Mutating a minibinder against a NifU domain-containing protein

The target is a NifU domain-containing protein from Bacillota, or possibly one domain of it. Its site runs from a patch of strands, through a loop with exposed backbone, onto a helix bearing nonpolar side chains and then basic ones.

Target sequence: MTLSIREQIEKVLEKDVRPSLAEHQGDVVIVDYADHILRIRLTGQCSGCPSAQLTTEELISAKVREAIEDVHDVILVSGVSDTLIAQAKAILRERHTQR

Starting minibinder, 90 residues: DISSEKFTLDFELDGVPLELEFAIIYDKDKNEYELAVAIRAKGKSKPLVTYIESDVPKSTNANETMKDMLKRALDYLEDNPEILEEAKKQ

Structure prediction before any mutation:
């Protein structure tokens, strides 16, 4: 049985991407794959850092496109990060104290 | 196609129970975000303050933008204290 494109992408992420992300306590999830475009989202400790996201997008794109010819583009999309949630909690606490 | 994520936090100001909402909507066809921050009194459907940023490029740091929107929403409540005072009466 031939692996679907989604399954092939998942195997590449597991083999070539997630070990590097785990070094920084991060992970990745597939948002979707359509029209030769893979959309992903970072989770964990790296999900809110813009410079880590740019480097990670380039790394993941290189690994996935090298392994899977059908993938023409890899795009990193944002979600509500744990960092934003932590920052929001700190802001709300600060405003309560100052009033 | 549209992909969305929403997150809520409960908090309190001046004895008023409030709810903060973050929302990210990603429009795959436009490759753009719509970002929203709303604060409402708990149990009320109408927000006390809402900020929406539409047509946000993917290159923008959406989470940093929403953090700044939260600060603006809180500043608005501080600059308009009658809003929370009226909420206390309900």
């Amino acid at each position: 049985m031939t692996l679907s494109i989604r399954e092939q992408i998942e195997k590449v992420l597991e083999k070539d991407v997630r070990p590097s992300l785990a070094e920084h306590q991060g992970d990745v999830v597939i948002v979707d794959y359509a029209d030769h475009i893979l959309r992903i989202r970072l989770t964990g400790q790296c999900s809110g850092c813009p410079s880590a996201q740019l480097t990670t997008e380039e790394l993941i794109s290189a690994k996935v496109r090298e392994a899977i010819e059908d993938v023409h583009d890899v795009i990193l999309v944002s979600g509500v990060s744990d960092t934003l949630i932590a920052q929001a909690k700190a802001i709300l606490r600060e405003r309560h104290t100052q009033r | 196609d549209i992909s969305s994520e929403k997150f809520t936090l409960d908090f309190e100001l001046d004895g008023v129970p409030l709810e903060l909402e973050f929302a990210i909507i990603y429009d795959k066809d436009k490759n753009e975000y719509e970002l929203a921050v709303a604060i409402r009194a708990k149990g009320k459907s109408k927000p006390l303050v809402t900020y929406i940023e539409s047509d946000v490029p993917k290159s923008t740091n959406a989470n940093e933008t929403m953090k700044d929107m939260l600060k603006r929403a809180l500043d608005y409540l501080e600059d308009n204290p009658e809003i929370l005072e009226e909420a206390k009466k309900q």

All structures and outcomes here are computed predictions for the interface, not measurements. Each round mutates the parent, the best binder so far, and only improvements are carried forward.

1. The mutations are Y to D at position 33 and A to V at position 62, and the predicted verdict is roughly neutral. D33 keeps a hydrogen bond to target S78 but loses the tyrosine's packing and backbone bond there. Position 62 only grazes S78 either way. The parent stays.

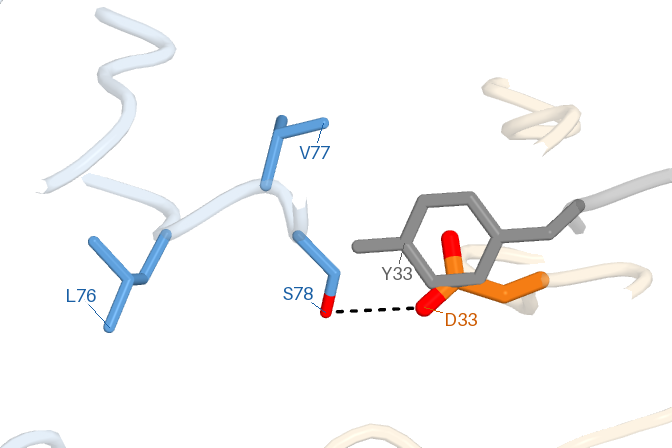
Y (gray) to D (orange) at position 33, with target L76, V77 and S78 (blue). Each close-up shows one of several predicted models, with close polar atoms joined by dashes; the description keeps to bonds found in a majority of the models.

2. With F to K at position 7, predicted affinity is higher than the parent's. Lysine preserves the packing against target V80 and I85, adding a hydrogen bond to the V80 backbone and a salt bridge with D82. Its nonpolar stem and charged tip seem to suit this mixed surface. This variant becomes the parent.

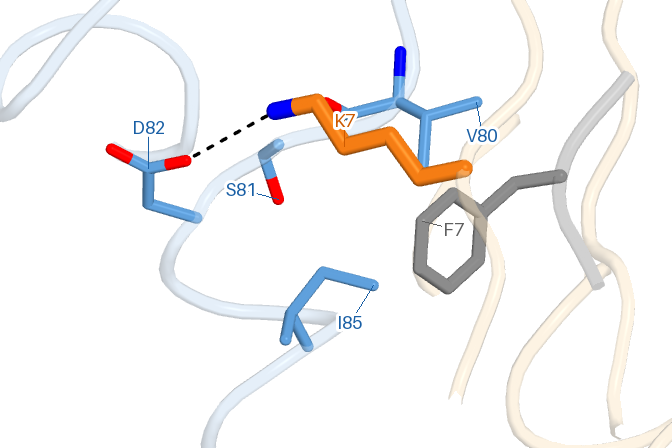
F to K at position 7, with target V80, D82 and I85.

3. Swapping D to W at position 14, L to W at position 20 and K to S at position 67 gives a weaker predicted binder. The tryptophans rest against target R99 and L92, but the R99 salt bridge disappears. S67 trades packing on target L84, Q87 and I91 for a hydrogen bond to Q87. Either loss could matter.

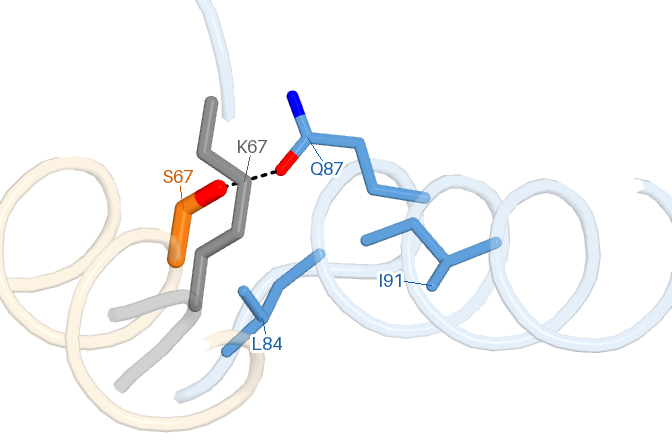
K to S at position 67, with target L84, Q87 and I91.

4. Changing N to R at position 63 and L to Q at position 70 is predicted to destabilize binding greatly. In the parent, N63 hydrogen-bonds to target G79 and S81, while L70 covers target A88 and I91. The variant cannot be placed reliably, so its contacts are unknown.

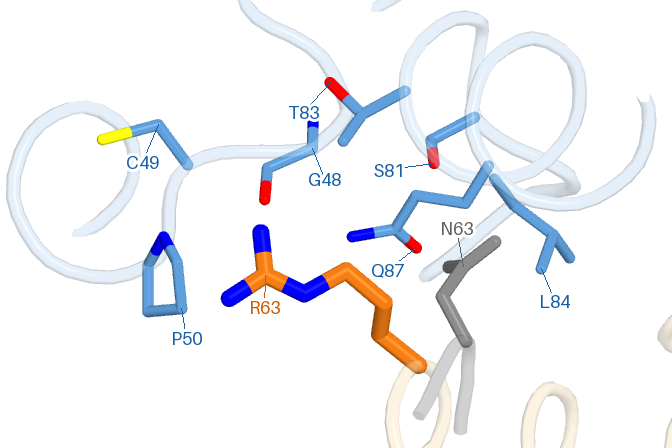
N to R at position 63, overlaid on the parent's pose, near target S81 and L84.

5. With K to G at position 7 and F to N at position 22, computed affinity is far lower. No trustworthy pose emerges. Removing the lysine's bridge to target D82 and the ring that covers V80, L84, I85 and A88 plausibly hollows out the interface.

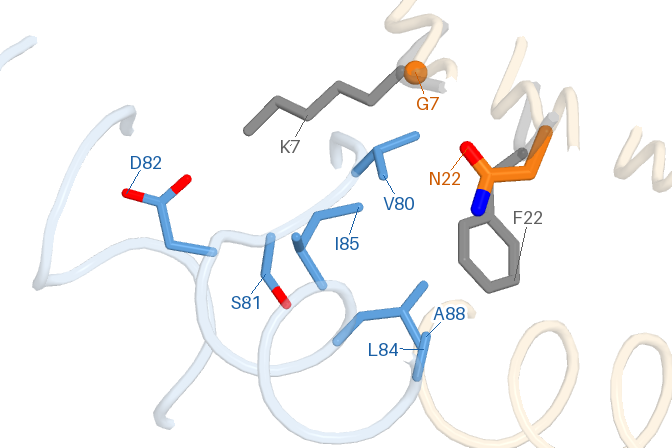
K to G at position 7 and F to N at position 22, overlaid on the parent's pose, near target V80, D82 and I85.

6. Swapping K to F at position 28, A to S at position 36 and N to D at position 61 makes a far stronger predicted binder. K28 only brushes the target, whereas F28 lies against target R39, I75 and V77. D61 gains contact with target P50, and S36 has no steady partner. Covering the nonpolar strand patch probably helps, but no mutation is isolated. All three enter the parent.

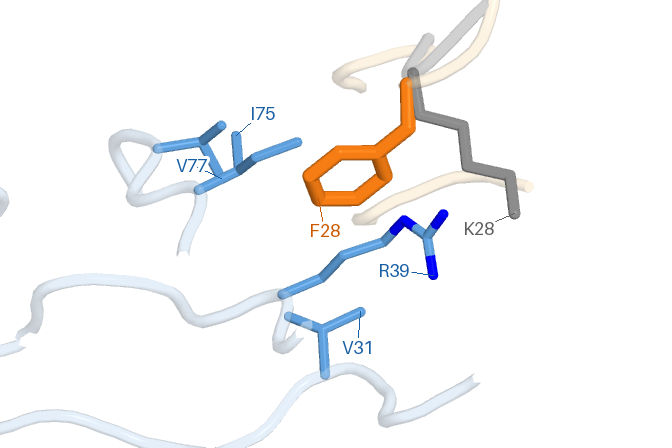
K to F at position 28, with the old binder overlaid on the new pose, near target R39, I75 and V77.

7. For I to V at position 2 and Y to N at position 33, the predicted verdict is strongly destabilizing for binding. Position 2 loses a marginal contact with target V31. N33 gives up the ring's packing on target V77 and S78 and its hydrogen bonds to S78. Since D33 keeps an S78 bond in round 1, that bond may matter, although the parents differ.

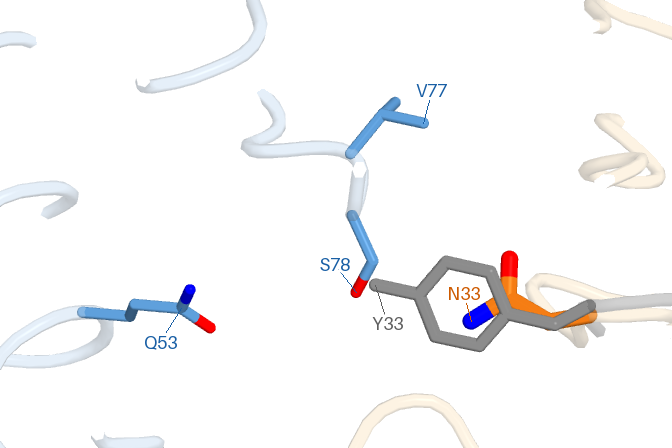
Y to N at position 33, with target Q53, V77 and S78.

8. With N to L at position 63, modelled affinity falls far below the parent's. Leucine touches target T83 and L84 but cannot replace the amide's hydrogen bonds to S81 and the G79 backbone. This target loop apparently needs a polar partner.

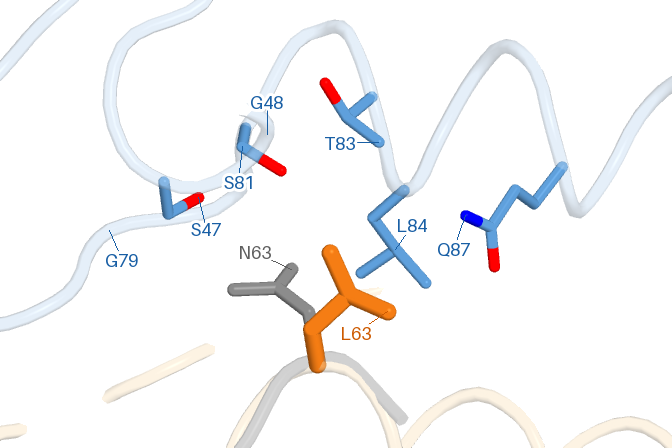
N to L at position 63, with target G79, S81, T83 and L84.

9. Swapping E to D at position 5 is expected to leave a much weaker binder. Both acids hydrogen-bond to the target V80 backbone, but aspartate packs against G79 and loses the packing and salt bridge with R41. It is probably too short to span strand and loop.

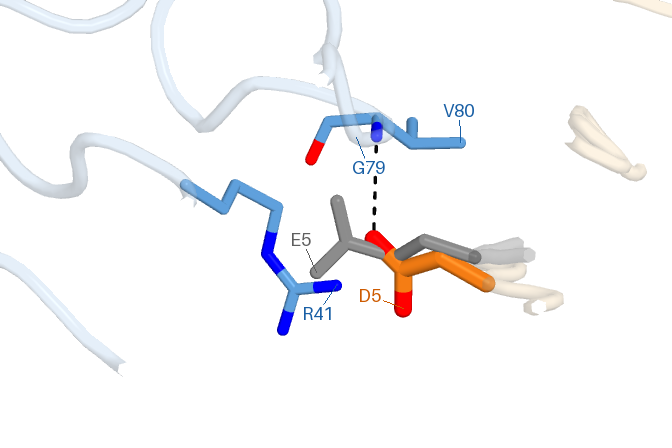
E to D at position 5, with target R41, G79 and V80.

10. Changing D to H at position 1 and N to Q at position 63 is predicted to stabilize binding. H1 gives up a salt bridge with target R39, but replaces repulsion from target D32 with a hydrogen bond and packs against both. Q63 retains the bonds to target G79 and S81. Their separate contributions are unresolved, and both enter the parent.

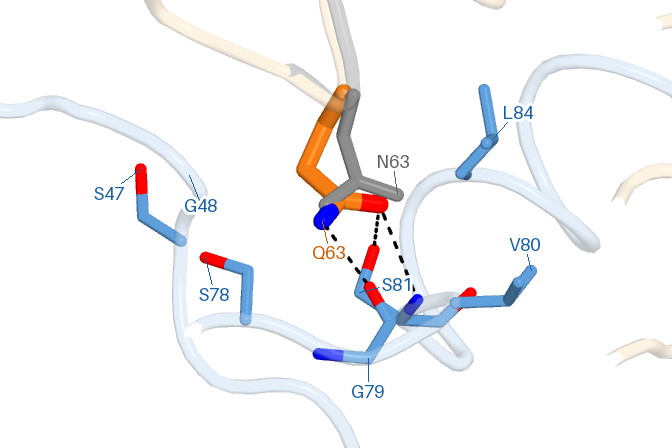
N to Q at position 63, with target G79, S81 and L84.

11. With L to Y at position 70, predicted affinity is much lower. Tyrosine still meets target A88 and I91, adding contact with L84 and a hydrogen bond to the A88 backbone. These local gains do not explain the result. The bulkier ring may shift the binder, whose H1 and S3 lose contacts.

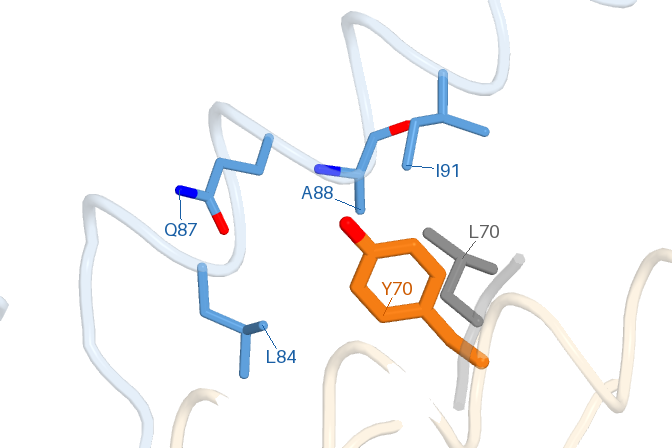
L to Y at position 70, with target L84, A88 and I91.

12. Swapping K to R at position 58 yields a far weaker predicted binder. Arginine keeps the salt bridge to target E57 and the bond to the L76 backbone, and adds packing on I75. Nothing local accounts for the drop, but binder H1 loses its hold on target D32 and R39.

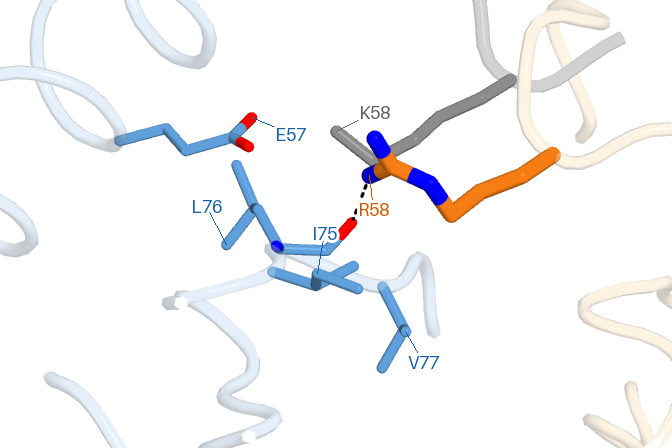
K to R at position 58, with target E57, I75 and L76.

13. For H to F at position 1 and S to A at position 3, the computed verdict is strongly destabilizing for binding. Packing on target D32 and V31 survives, but the hydrogen bonds to D32 and R41 vanish, as does contact with R39. This charged patch seems to prefer polar partners.

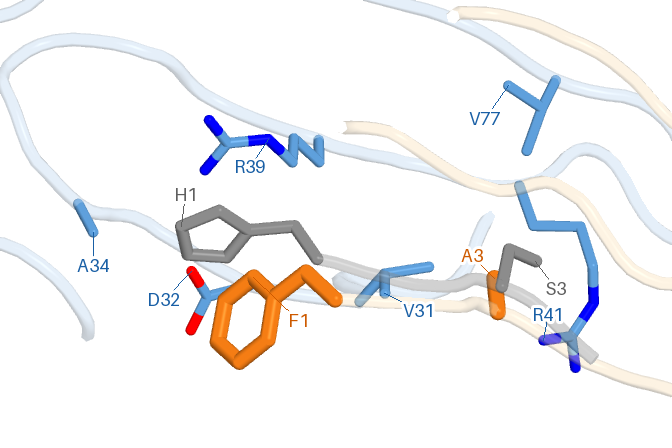
H to F at position 1 and S to A at position 3, with target V31, D32, R39 and R41.

14. With E to R at position 5, L to E at position 74 and E to Q at position 78, modelled affinity is lower. R5 brings positive charge beside target R41 and loses the V80 backbone bond. E74 gains a salt bridge with target R95 but leaves L92, while Q78 loses its R95 bridge. Repulsion is one of several plausible causes.

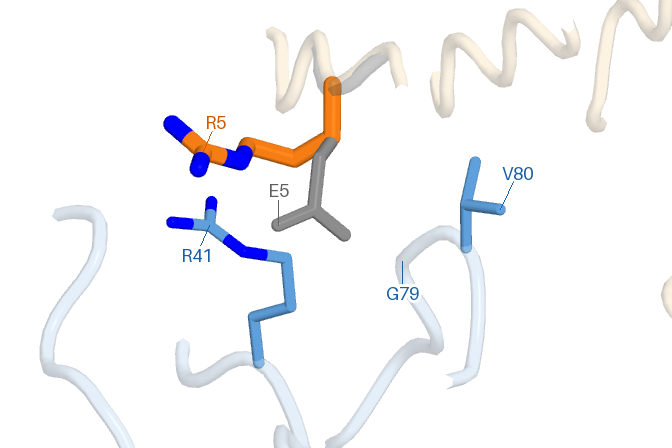
E to R at position 5, with target R41, G79 and V80.

15. Swapping D to W at position 14, F to M at position 22 and K to I at position 67 is predicted to leave a far weaker binder. W14 forfeits the bridge to target R99, M22 no longer reaches target I85, and I67 keeps the lysine's partners. Both losses may contribute.

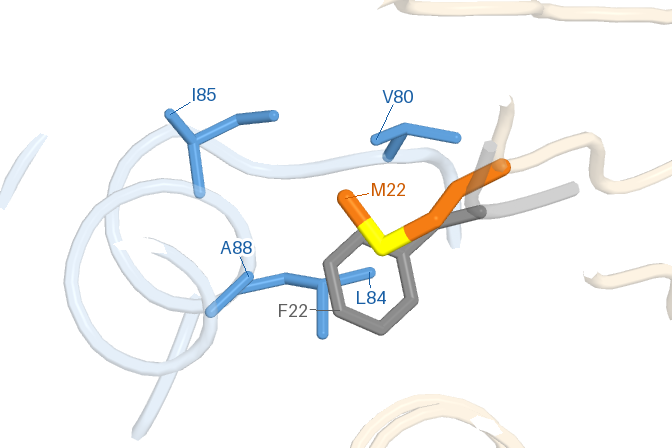
F to M at position 22, with target V80, L84, I85 and A88.

16. Changing F to K at position 28, K to A at position 58 and Q to N at position 63 is predicted to destabilize binding greatly. K28 bridges to target D32 but sits near positive R39 and abandons I75 and V77. A58 releases target E57 and L76. N63 preserves the loop hydrogen bonds, making the other mutations likelier causes.

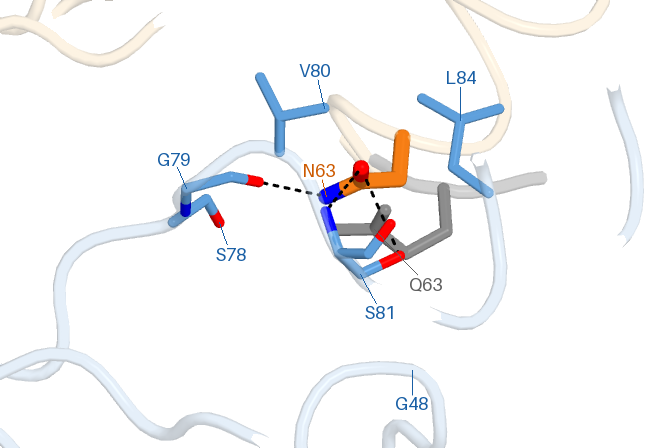
Q to N at position 63, with target G79, S81 and L84.

The best design comes from round 10, and its predicted binding is far better than the starting binder's. Its new residues are H1, K7, F28, S36, D61 and Q63.

Final sequence: HISSEKKTLDFELDGVPLELEFAIIYDFDKNEYELSVAIRAKGKSKPLVTYIESDVPKSTDAQETMKDMLKRALDYLEDNPEILEEAKKQ

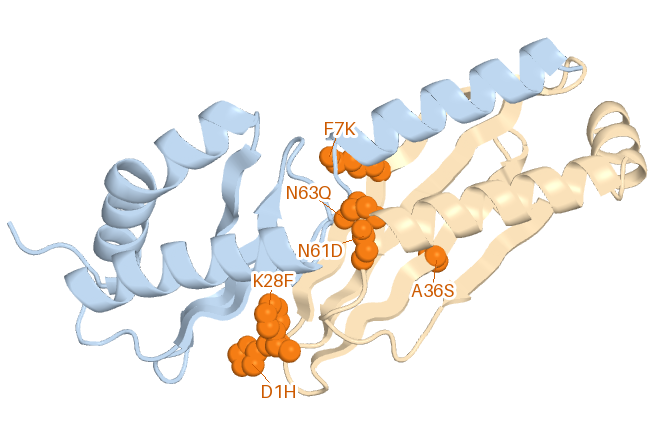
The final complex, with the target pale blue, the binder pale orange and side chains changed from the start as orange spheres.

At the target's central loop, the predictions favor hydrogen bonding: an amide at binder position 63, a glutamate at 5 that also reaches target R41, and a side chain at 33 that bonds to target S78. Lysine at 7 combines packing with a bridge to target D82.

Along the target helix, they favor nonpolar binder residues F22, L70 and L74, with acids at 14 and 78 facing target arginines. Over the strands, they favor polar H1 and S3, aromatic F28 and lysine at 58. Many of these preferences rest on combined mutations and remain tentative.

The predictions argue against a nonpolar residue at binder position 63 or a shorter acid at 5, and probably against positive charge beside target R39 or R41. They also disfavor tyrosine at 70 and arginine at 58, larger side chains whose local gains come with lost contacts elsewhere.